Engineer: The target is glutaminase from Clavibacter, and the binder is a minibinder of 65 residues.

Target sequence: MTAPGTGDDDARAAAADLQELLRATVVELRSRRAPEEALAEVRAKRSFGPIKRQPAMVPVGRAWRLGVLLLSADGSLRRTGSITRAVEPTRSQGLDSGVEARKEARRQAVRAFEEGDAVDYDWEPIALDAESLARGSGPLSLRGRELRVQWGPNAHETRPLAAYLADRIEVLGMG

Starting binder sequence: MISDDDKVEALFFRPRLSELLGLYAILLRKYAENPGAPAEERRESGAYIDYIRQQILQEIFDYFN

The two are predicted to dock like this:
């Protein structure tokens, strides 16, 4: 049983720390002219009779991809999902069965985005409020007041969020 | 029809590999430059570095399989 109010104070402080950290990260990424990627939702189309329609990618914004995180300029945060690129398939065909599936994803992206865009989809929004952080919010968790991010498949595989973001900013700035 | 040049180009279409290599280099440098850090911190950093190395190997493996 935790002391009343102590966990709430840590979570509120962490939520404020998170807002400031994300804002500072946005400023730094803009200062470095770091490349953004396109965000998409994959939406099933309504069936008409027995004919099944293929899903389509719908643009919903842009974000910097920071490993397991997608950060938008407005400060919203998402957990990275799948990535494709809006590039017309080459004339080289059929190296293996996976190549054809990847070509279809690229073709969907070309229809909805500019050629060359990296497109992120199947991402998940991350709630940034104190209550969500206290329970664990996507890859984010708290160690007391310290913000941590899960980088691996196991729950203990975490790193201080500030250090994680600093390294990712440096990687993007290398391009 | 399938040339060696086409196979090499396909490997370099994997932007995740380039990202991981850059990160790995940064993490190794910082780890080496901070040998006096607390043991727990070094262990956590080492685990992260090991994970990034595994992701690099997985990207290469996936390309050939």
């Amino acid at each position: 049983m935790t002391a009343p109010g102590t966990g709430d104070d840590d979570a509120r402080a962490a939520a404020a720390d998170l807002q400031e950290l994300l804002r500072a990260t946005v400023v730094e990424l803009r200062s470095r002219r770091a490349p953004e990627e396109a965000l998409a939702e994959v939406r099933a189309k309504r069936s008409f009779g027995p004919i099944k329609r293929q899903p389509a990618m719908v643009p919903v914004g842009r974000a910097w991809r920071l490993g397991v995180l997608l950060l938008s300029a407005d400060g919203s945060l998402r957990r990275t999902g799948s990535i494709t690129r809006a590039v017309e398939p080459t004339r080289s065909q059929g190296l293996d069965s996976g190549v054809e599936a990847r070509k279809e994803a690229r073709r969907q992206a070309v229809r909805a985005f500019e050629e060359g865009d990296a497109v992120d989809y199947d991402w998940e929004p991350i709630a940034l409020d104190a209550e969500s952080l206290a329970r664990g919010s996507g890859p984010l968790s708290l160690r007391g007041r310290e913000l941590r991010v899960q980088w691996g498949p196991n729950a203990h595989e975490t790193r201080p969020l500030a250090a994680y973001l600093a390294d990712r900013i440096e990687v993007l700035g290398m391009g | 029809m399938i040339s060696d040049d086409d196979k090499v180009e396909a490997l370099f279409f994997r932007p995740r590999l380039s990202e991981l290599l850059g990160l790995y280099a940064i993490l190794l440098r910082k780890y080496a430059e901070n040998p006096g850090a607390p043991a727990e911190e070094r262990r956590e950093s080492g685990a992260y570095i090991d994970y990034i190395r595994q992701q690099i190997l997985q990207e290469i493996f996936d390309y050939f399989n």

Analyst: Everything here is computed, not measured: the structures are predicted, and each change in binding reflects how a structure prediction model rates that variant's interface.

Engineer: The first mutant has valine in place of Glu19 and phenylalanine in place of Leu23, both in the binder's helix 1. What happens?

Analyst: It is expected to hurt badly, so the starting design stays the parent sequence. There, Glu19 forms salt bridges with the target's Arg65 and Arg168, and Leu23 packs against its Val171. In the mutant, neither new side chain is placed with confidence. Valine has no charge to offer two arginines, which probably matters, but the two mutations can't be separated.

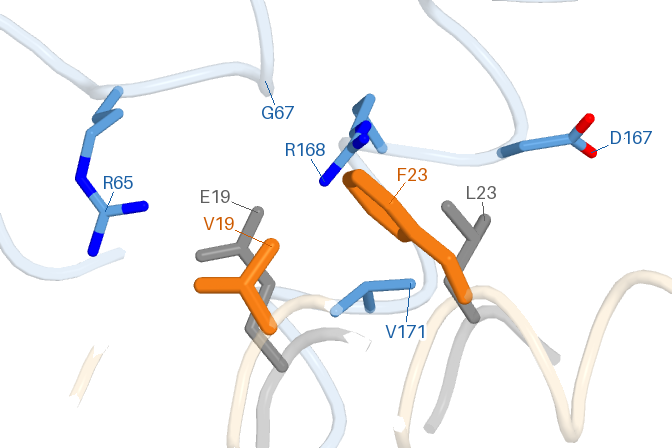
Valine in place of Glu19 and phenylalanine in place of Leu23, laid onto the earlier pose near the target's Arg65, Arg168 and Val171; old side chains are gray, new ones orange and target residues blue. Each close-up shows one of several predicted models, with close polar atoms joined by dashes; the description keeps to bonds found in a majority of the models.

Engineer: Now three mutations: serine in place of Asp4 and methionine in place of Phe12, in helix 1, with aspartate in place of Ser45 in helix 2.

Analyst: This mutant is more likely to bind, by the model, and becomes the parent sequence. Asp4 and Phe12 had no lasting contact; Ser4 now grazes the target's Thr90, and Met12 packs on its Arg85. Ser45 only brushed Arg159, whereas Asp45 forms a salt bridge with it. The unchanged Asp5 also gains a hydrogen bond to Thr90 and a salt bridge with Lys103. An acid facing an arginine is a likely contributor, though the gain belongs to the set.

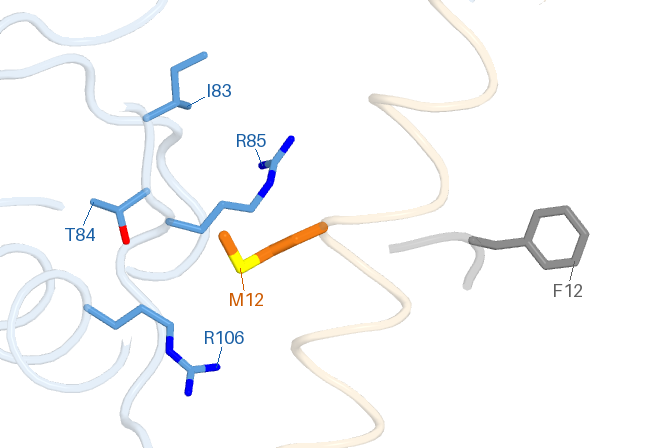
Methionine in place of Phe12, with the old binder laid onto the new pose, near the target's Thr84, Arg85 and Arg106.

Engineer: On that new parent sequence, what about lysine in place of Arg16 in helix 1 and histidine in place of Phe61 in helix 2?

Analyst: The model expects weaker binding, and the parent sequence stands. Neither original side chain has a steady contact with the target. Lys16 merely skims Arg65 and Ile83, and His61 touches nothing. Elsewhere, Asp5 loses its hydrogen bond to Thr90 and its salt bridge with Lys103, and Val8 comes off Arg106. The contacts don't show why these mutations would cause that.

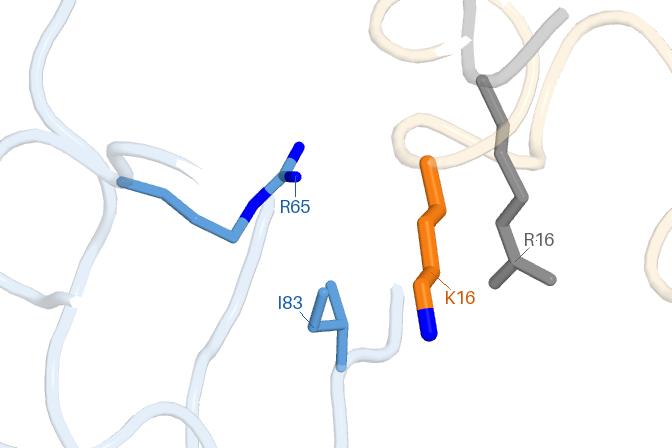
Lysine in place of Arg16, near the target's Arg65 and Ile83.

Engineer: Next, isoleucine in place of Val8 and arginine in place of Met12 in helix 1, plus tyrosine in place of Glu44 in helix 2.

Analyst: A large predicted loss; the parent sequence is kept. Val8 packs on the target's Val87 and Arg106, Met12 on Arg85, and Glu44 forms salt bridges with Arg143 and Arg148. All three replacements lose those contacts, and the whole pose shifts. Tyrosine can't supply Glu44's negative charge, and Arg12 adds positive charge beside an arginine; either could contribute, but the trial doesn't say which.

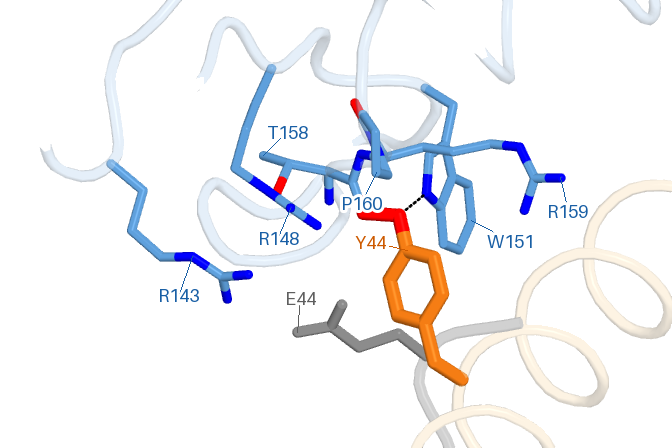
Tyrosine in place of Glu44, near the target's Arg143, Arg148 and Arg159.

Engineer: Three in helix 1: asparagine in place of Glu19, proline in place of Leu23 and isoleucine in place of Lys30.

Analyst: This mutant is much less likely to bind, by the model, and is not carried forward. Glu19 bridges the target's Arg65 and Arg168, Leu23 packs on Val171, and Lys30 pairs with Asp167 and Glu170. None of the replacements is placed with confidence. Two charged partners are gone, and proline tends to disrupt a helix, so several causes are plausible at once.

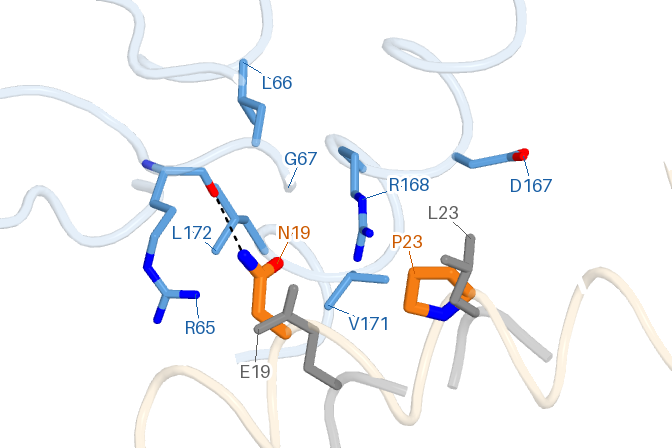
Asparagine in place of Glu19 and proline in place of Leu23, near the target's Arg65, Arg168 and Val171.

Engineer: Same parent sequence, with arginine in place of Asp5, valine in place of Ile26 and alanine in place of Tyr48. The first two are in helix 1, the third in helix 2.

Analyst: It is expected to hurt a great deal, and the parent sequence remains. Asp5 hydrogen-bonds to the target's Thr90 and forms salt bridges with Lys103 and Arg106; Arg5 holds none of these, plausibly because it is positive like its neighbors. Tyr48 packs on Trp151, Arg159 and Tyr164, while Ala48 reaches only Trp151. Val26 keeps Ile26's contacts with Glu170, Val171 and Met174, so it looks the least suspect.

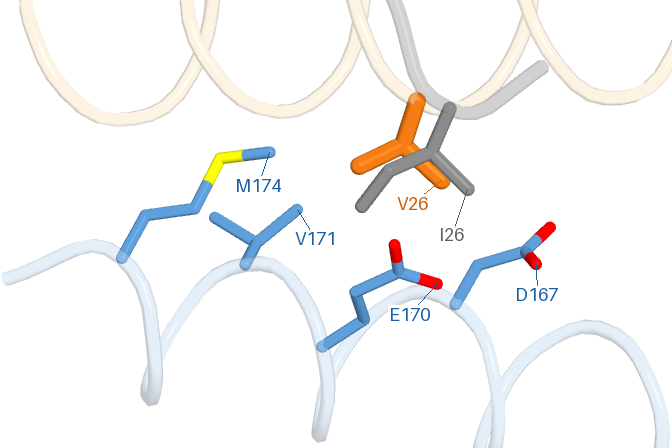
Valine in place of Ile26, near the target's Asp167, Glu170, Val171 and Met174.

Engineer: What if aspartate replaces Met12, valine replaces Ile26 and arginine replaces Lys30, all in helix 1?

Analyst: Predicted binding drops, though not drastically, and the parent sequence holds. Asp12 still packs on the target's Arg85 and adds a salt bridge, and Arg30 keeps Lys30's pairings with Asp167 and Glu170. Val26, however, touches only Glu170, where Ile26 also reached Val171 and Met174. Lost greasy contact at 26 may outweigh the new bridge, but that is a guess across three mutations.

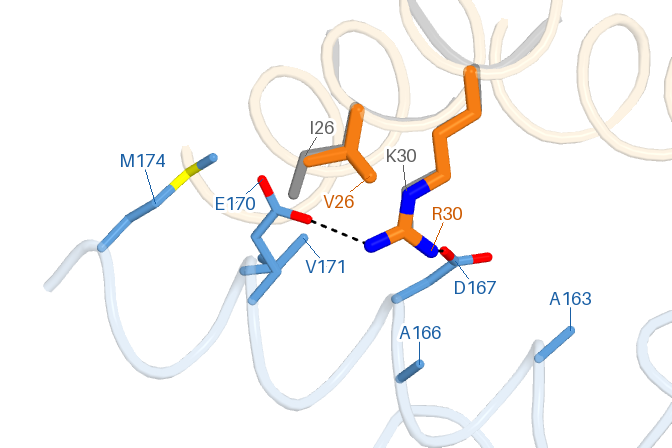
Valine in place of Ile26 and arginine in place of Lys30, near the target's Asp167, Glu170, Val171 and Met174.

Engineer: Then histidine in place of Met12 and tryptophan in place of Leu23 in helix 1, with serine in place of Ala47 in helix 2.

Analyst: The model rates this mutant far less likely to bind, so nothing changes in the parent sequence. Met12 packs on the target's Arg85, Leu23 on Val171 and Ala47 on Trp151. With the replacements, confidence in all three placements disappears. Tryptophan is much bulkier than leucine and may not fit, but the result can't be pinned on it.

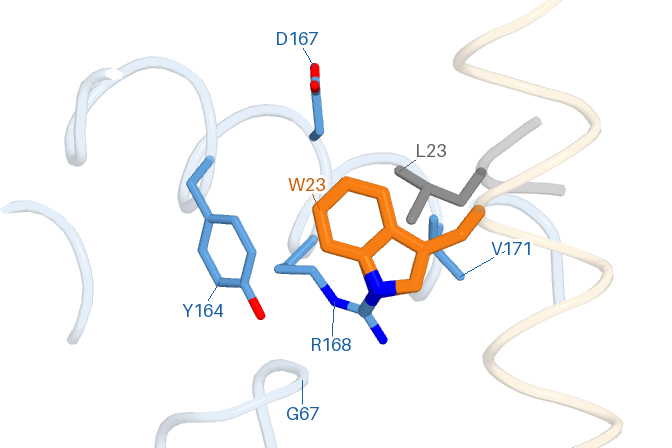
Tryptophan in place of Leu23, near the target's Tyr164, Asp167, Arg168 and Val171.

Engineer: Position 23 again: histidine in place of Leu23, with valine in place of Leu27, both in helix 1, and phenylalanine in place of Glu40 in helix 2.

Analyst: Binding is expected to suffer heavily; the mutant is dropped. His23 actually touches more of the target than Leu23 did, adding Asp167 and Arg168 to Val171. Val27 keeps the same faint contacts with Arg159 and Asp167. Phe40 loses Glu40's light touch on Arg143, and the unchanged Asp45 loses its salt bridge with Arg159. Swapping a greasy side chain for a polar one at 23 may cost more than the extra contacts return.

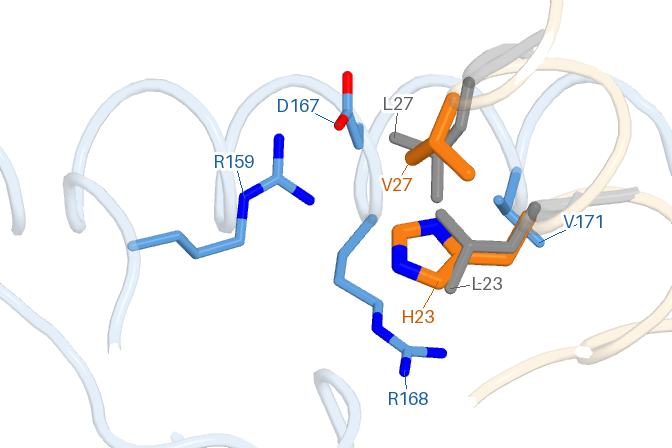
Histidine in place of Leu23 and valine in place of Leu27, near the target's Arg159, Asp167, Arg168 and Val171.

Engineer: Consider arginine in place of Lys30 in helix 1 and phenylalanine in place of Tyr51 in helix 2.

Analyst: This one is less likely to bind, by the model, and the parent sequence stays. Phe51 retains all of Tyr51's packing on the target's Trp151, Gly152 and Pro153. Arg30 keeps the salt bridge with Asp167 but loses the one with Glu170, and it sits near Arg159, a like charge. Leu23 and Ile26 also come away from Val171. The contacts point toward position 30, without proving it.

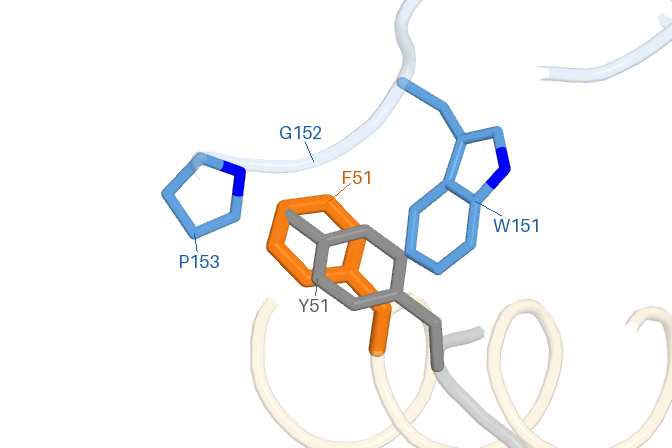
Phenylalanine in place of Tyr51, near the target's Trp151, Gly152 and Pro153.

Engineer: And serine in place of Gly22 in helix 1, with leucine in place of Tyr51 in helix 2?

Analyst: A severe loss is predicted, so the parent sequence is unchanged. Gly22 only grazes the target's Val171 and Met174; Ser22 packs on Val171. Leu51 keeps Trp151 but gives up Gly152 and Pro153. Farther away, Val8 loses Val87 and Arg106, and Asp5 its bridge to Arg106. Leucine lacks an aromatic ring to set against Trp151, a possible factor, though Ser22 came along too.

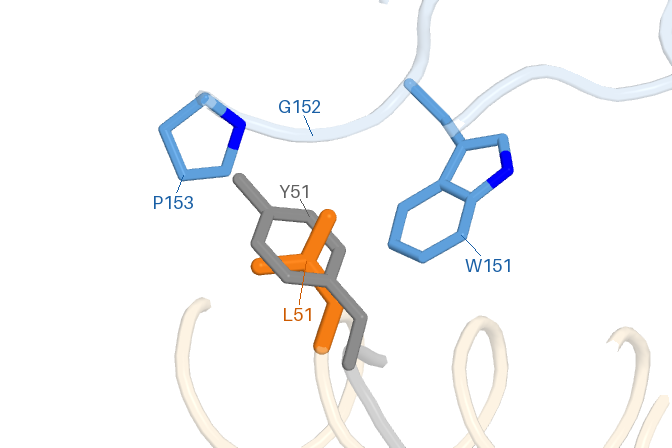
Leucine in place of Tyr51, near the target's Trp151, Gly152 and Pro153.

Engineer: Try aspartate in place of Ser4 in helix 1, together with phenylalanine in place of Tyr51 in helix 2.

Analyst: Essentially no change is expected, and the parent sequence is retained. Asp4 packs on the target's Thr90, which Ser4 only grazed. Phe51 still packs on Trp151 and Gly152 but not Pro153. Keeping the aromatic ring seems enough here, with the tyrosine's hydroxyl adding little.

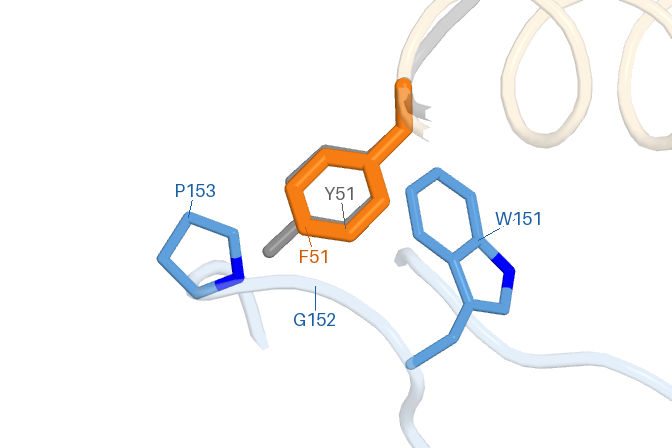
Phenylalanine in place of Tyr51, near the target's Trp151, Gly152 and Pro153.

Engineer: Now glutamate in place of Pro15 in helix 1 and arginine in place of Asp50 in helix 2.

Analyst: This mutant is expected to help, and it becomes the parent sequence. Pro15 only skimmed the target's Arg85, while Glu15 forms a salt bridge with it. Position 50 has no steady contact before or after. Nearby, Glu9 gains a salt bridge with Arg106, and Val8 packs on Arg85. The added negative charge facing arginines is the likelier source, though Arg50 isn't tested alone.

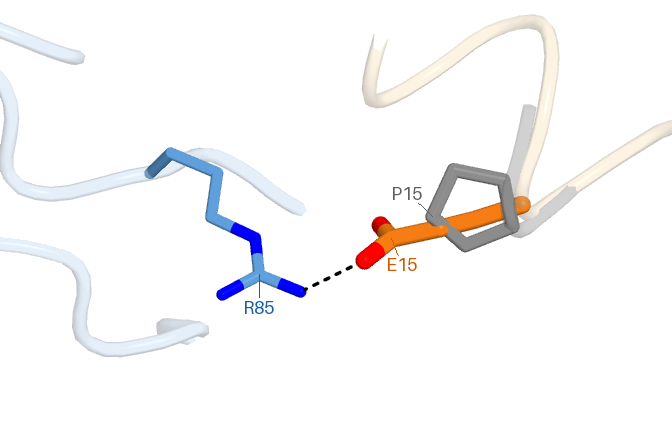
Glutamate in place of Pro15, near the target's Arg85.

Engineer: From this parent sequence, three in helix 1: valine in place of Asp5, threonine in place of Val8 and asparagine in place of Ile26.

Analyst: Weaker binding is predicted, and the mutant is set aside. Val5 loses every contact Asp5 made with the target's Thr90, Lys103 and Arg106. Thr8 just grazes Val87, where Val8 packed on Arg85, Val87 and Arg106. Asn26 swaps packing on Glu170, Val171 and Met174 for a hydrogen bond to Glu170. Losing the charge at 5 and greasy surface at 26 both plausibly count.

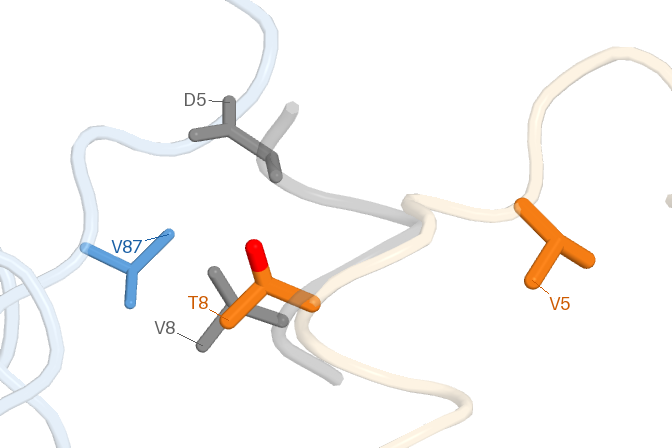
Valine in place of Asp5 and threonine in place of Val8, with the old binder laid onto the new pose, near the target's Val87.

Engineer: What do glutamine in place of Glu9 and leucine in place of Glu15 do, both in helix 1?

Analyst: Little or nothing, by the model, so the parent sequence stays. That is surprising: Glu9's salt bridges with the target's Arg102 and Arg106 vanish, and Leu15 only brushes Arg85, which Glu15 had bridged. Ser4 gains a hydrogen bond to the backbone of Glu88, but the contacts don't really explain the even result.

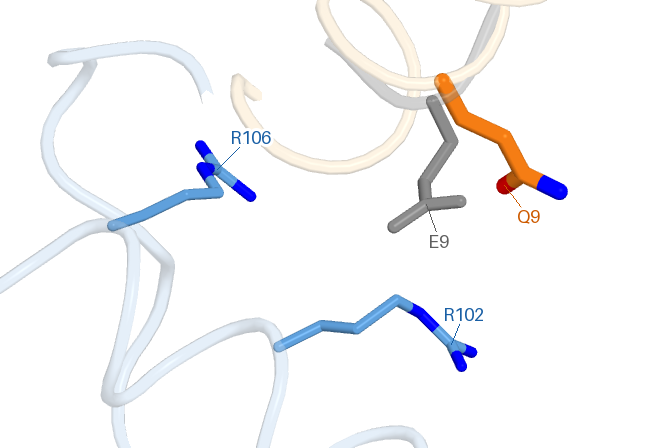
Glutamine in place of Glu9, near the target's Arg102 and Arg106.

Engineer: A gentler pair: aspartate in place of Glu15 in helix 1 and aspartate in place of Glu40 in helix 2.

Analyst: The prediction is about level with the parent sequence, which is kept. Asp15 preserves the salt bridge with the target's Arg85, as its matching charge would suggest. Asp40 loses only a faint contact with Arg143, and Val8 no longer packs on Arg85.

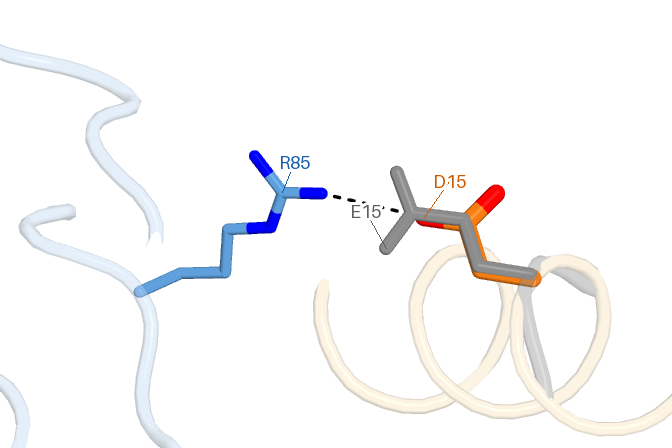
Aspartate in place of Glu15, near the target's Arg85.

Engineer: How about histidine in place of Ser4 and isoleucine in place of Gly22 in helix 1, plus threonine in place of Asp45 in helix 2?

Analyst: No real difference is expected, and the parent sequence is not replaced. His4 packs on the target's Val87, and Ile22 packs on Val171 and Met174, which Gly22 barely reached. Thr45 trades Asp45's salt bridge with Arg159 for a hydrogen bond, while Glu9 loses its bridge to Arg106. Added greasy contact at 22 may be offsetting lost charge pairing.

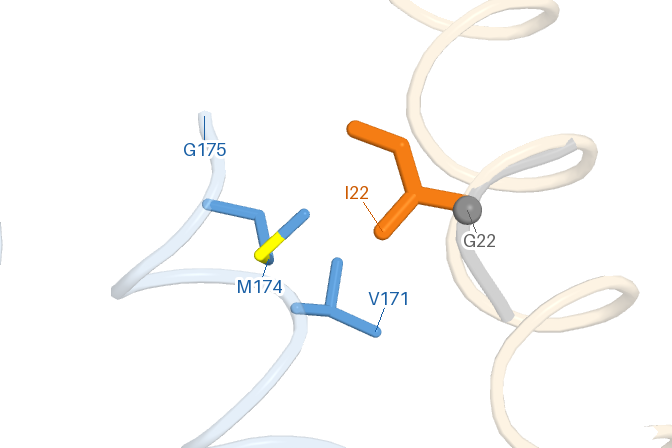
Isoleucine in place of Gly22, near the target's Val171, Met174 and Gly175.

Engineer: And lysine in place of Asp5 and proline in place of Lys30 in helix 1, with serine in place of Tyr48 in helix 2?

Analyst: It is predicted to be far worse, and the parent sequence stands. Asp5 engages the target's Thr90, Lys103 and Arg106, Lys30 pairs with Asp167 and Glu170, and Tyr48 packs on Trp151, Arg159 and Tyr164. No replacement is placed with confidence. Lys5 would bring positive charge to a positive patch, one likely problem among three.

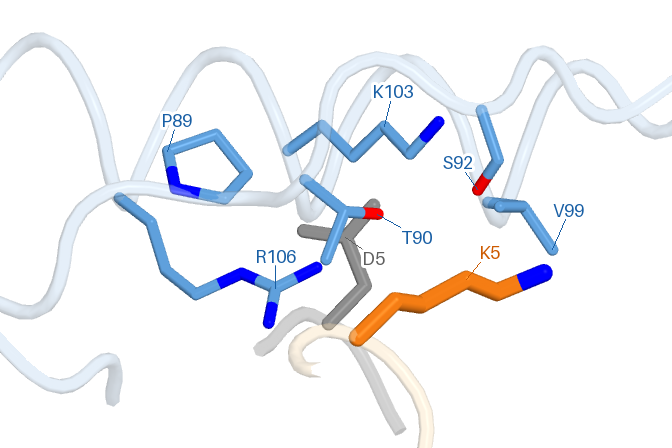
Lysine in place of Asp5, near the target's Thr90, Lys103 and Arg106.

Engineer: Which sequence comes out on top, and what does this target want from a binder?

Analyst: The best is the mutant with Glu15 and Arg50, which also carries Ser4, Met12 and Asp45. The model rates it far more likely to bind than the starting design.

Final binder sequence: MISSDDKVEALMFRERLSELLGLYAILLRKYAENPGAPAEERREDGAYIRYIRQQILQEIFDYFN

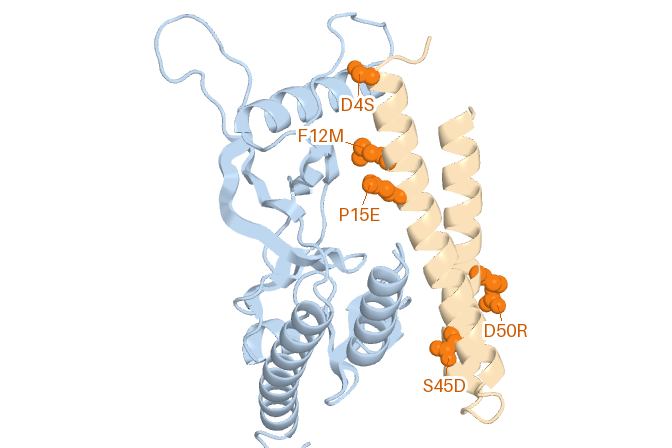
The whole final complex, with the target in pale blue, the binder in pale orange and the side chains that differ from the start as orange spheres.

Analyst: The predictions favor negative charge where the target shows arginines and lysine. Asp5 matters most consistently: arginine, valine and lysine there all appear in weaker mutants. Glu19 and Glu44 also look worth keeping, though they were never tested alone. Positions 9, 15 and 45 are more forgiving, since changes there left the final parent sequence about level.

Lys30 suits the acidic pair Asp167 and Glu170, and even arginine there appears only in weaker mutants. Between the charges, the target wants greasy side chains: Leu23 and Ile26 against Val171, with Val8 and Met12 near Arg85. Every replacement tried at these four positions came with a predicted loss, always in company. In helix 2, Tyr48 and an aromatic at 51 suit Trp151; phenylalanine is tolerated at 51, while leucine appears in a much weaker mutant.

What to avoid, by the same predictions, is positive charge at position 5, small side chains at 48, and proline at 23 or 30. Because most mutations were made together, these are leanings rather than proofs, and whether any of these designs really binds is unknown.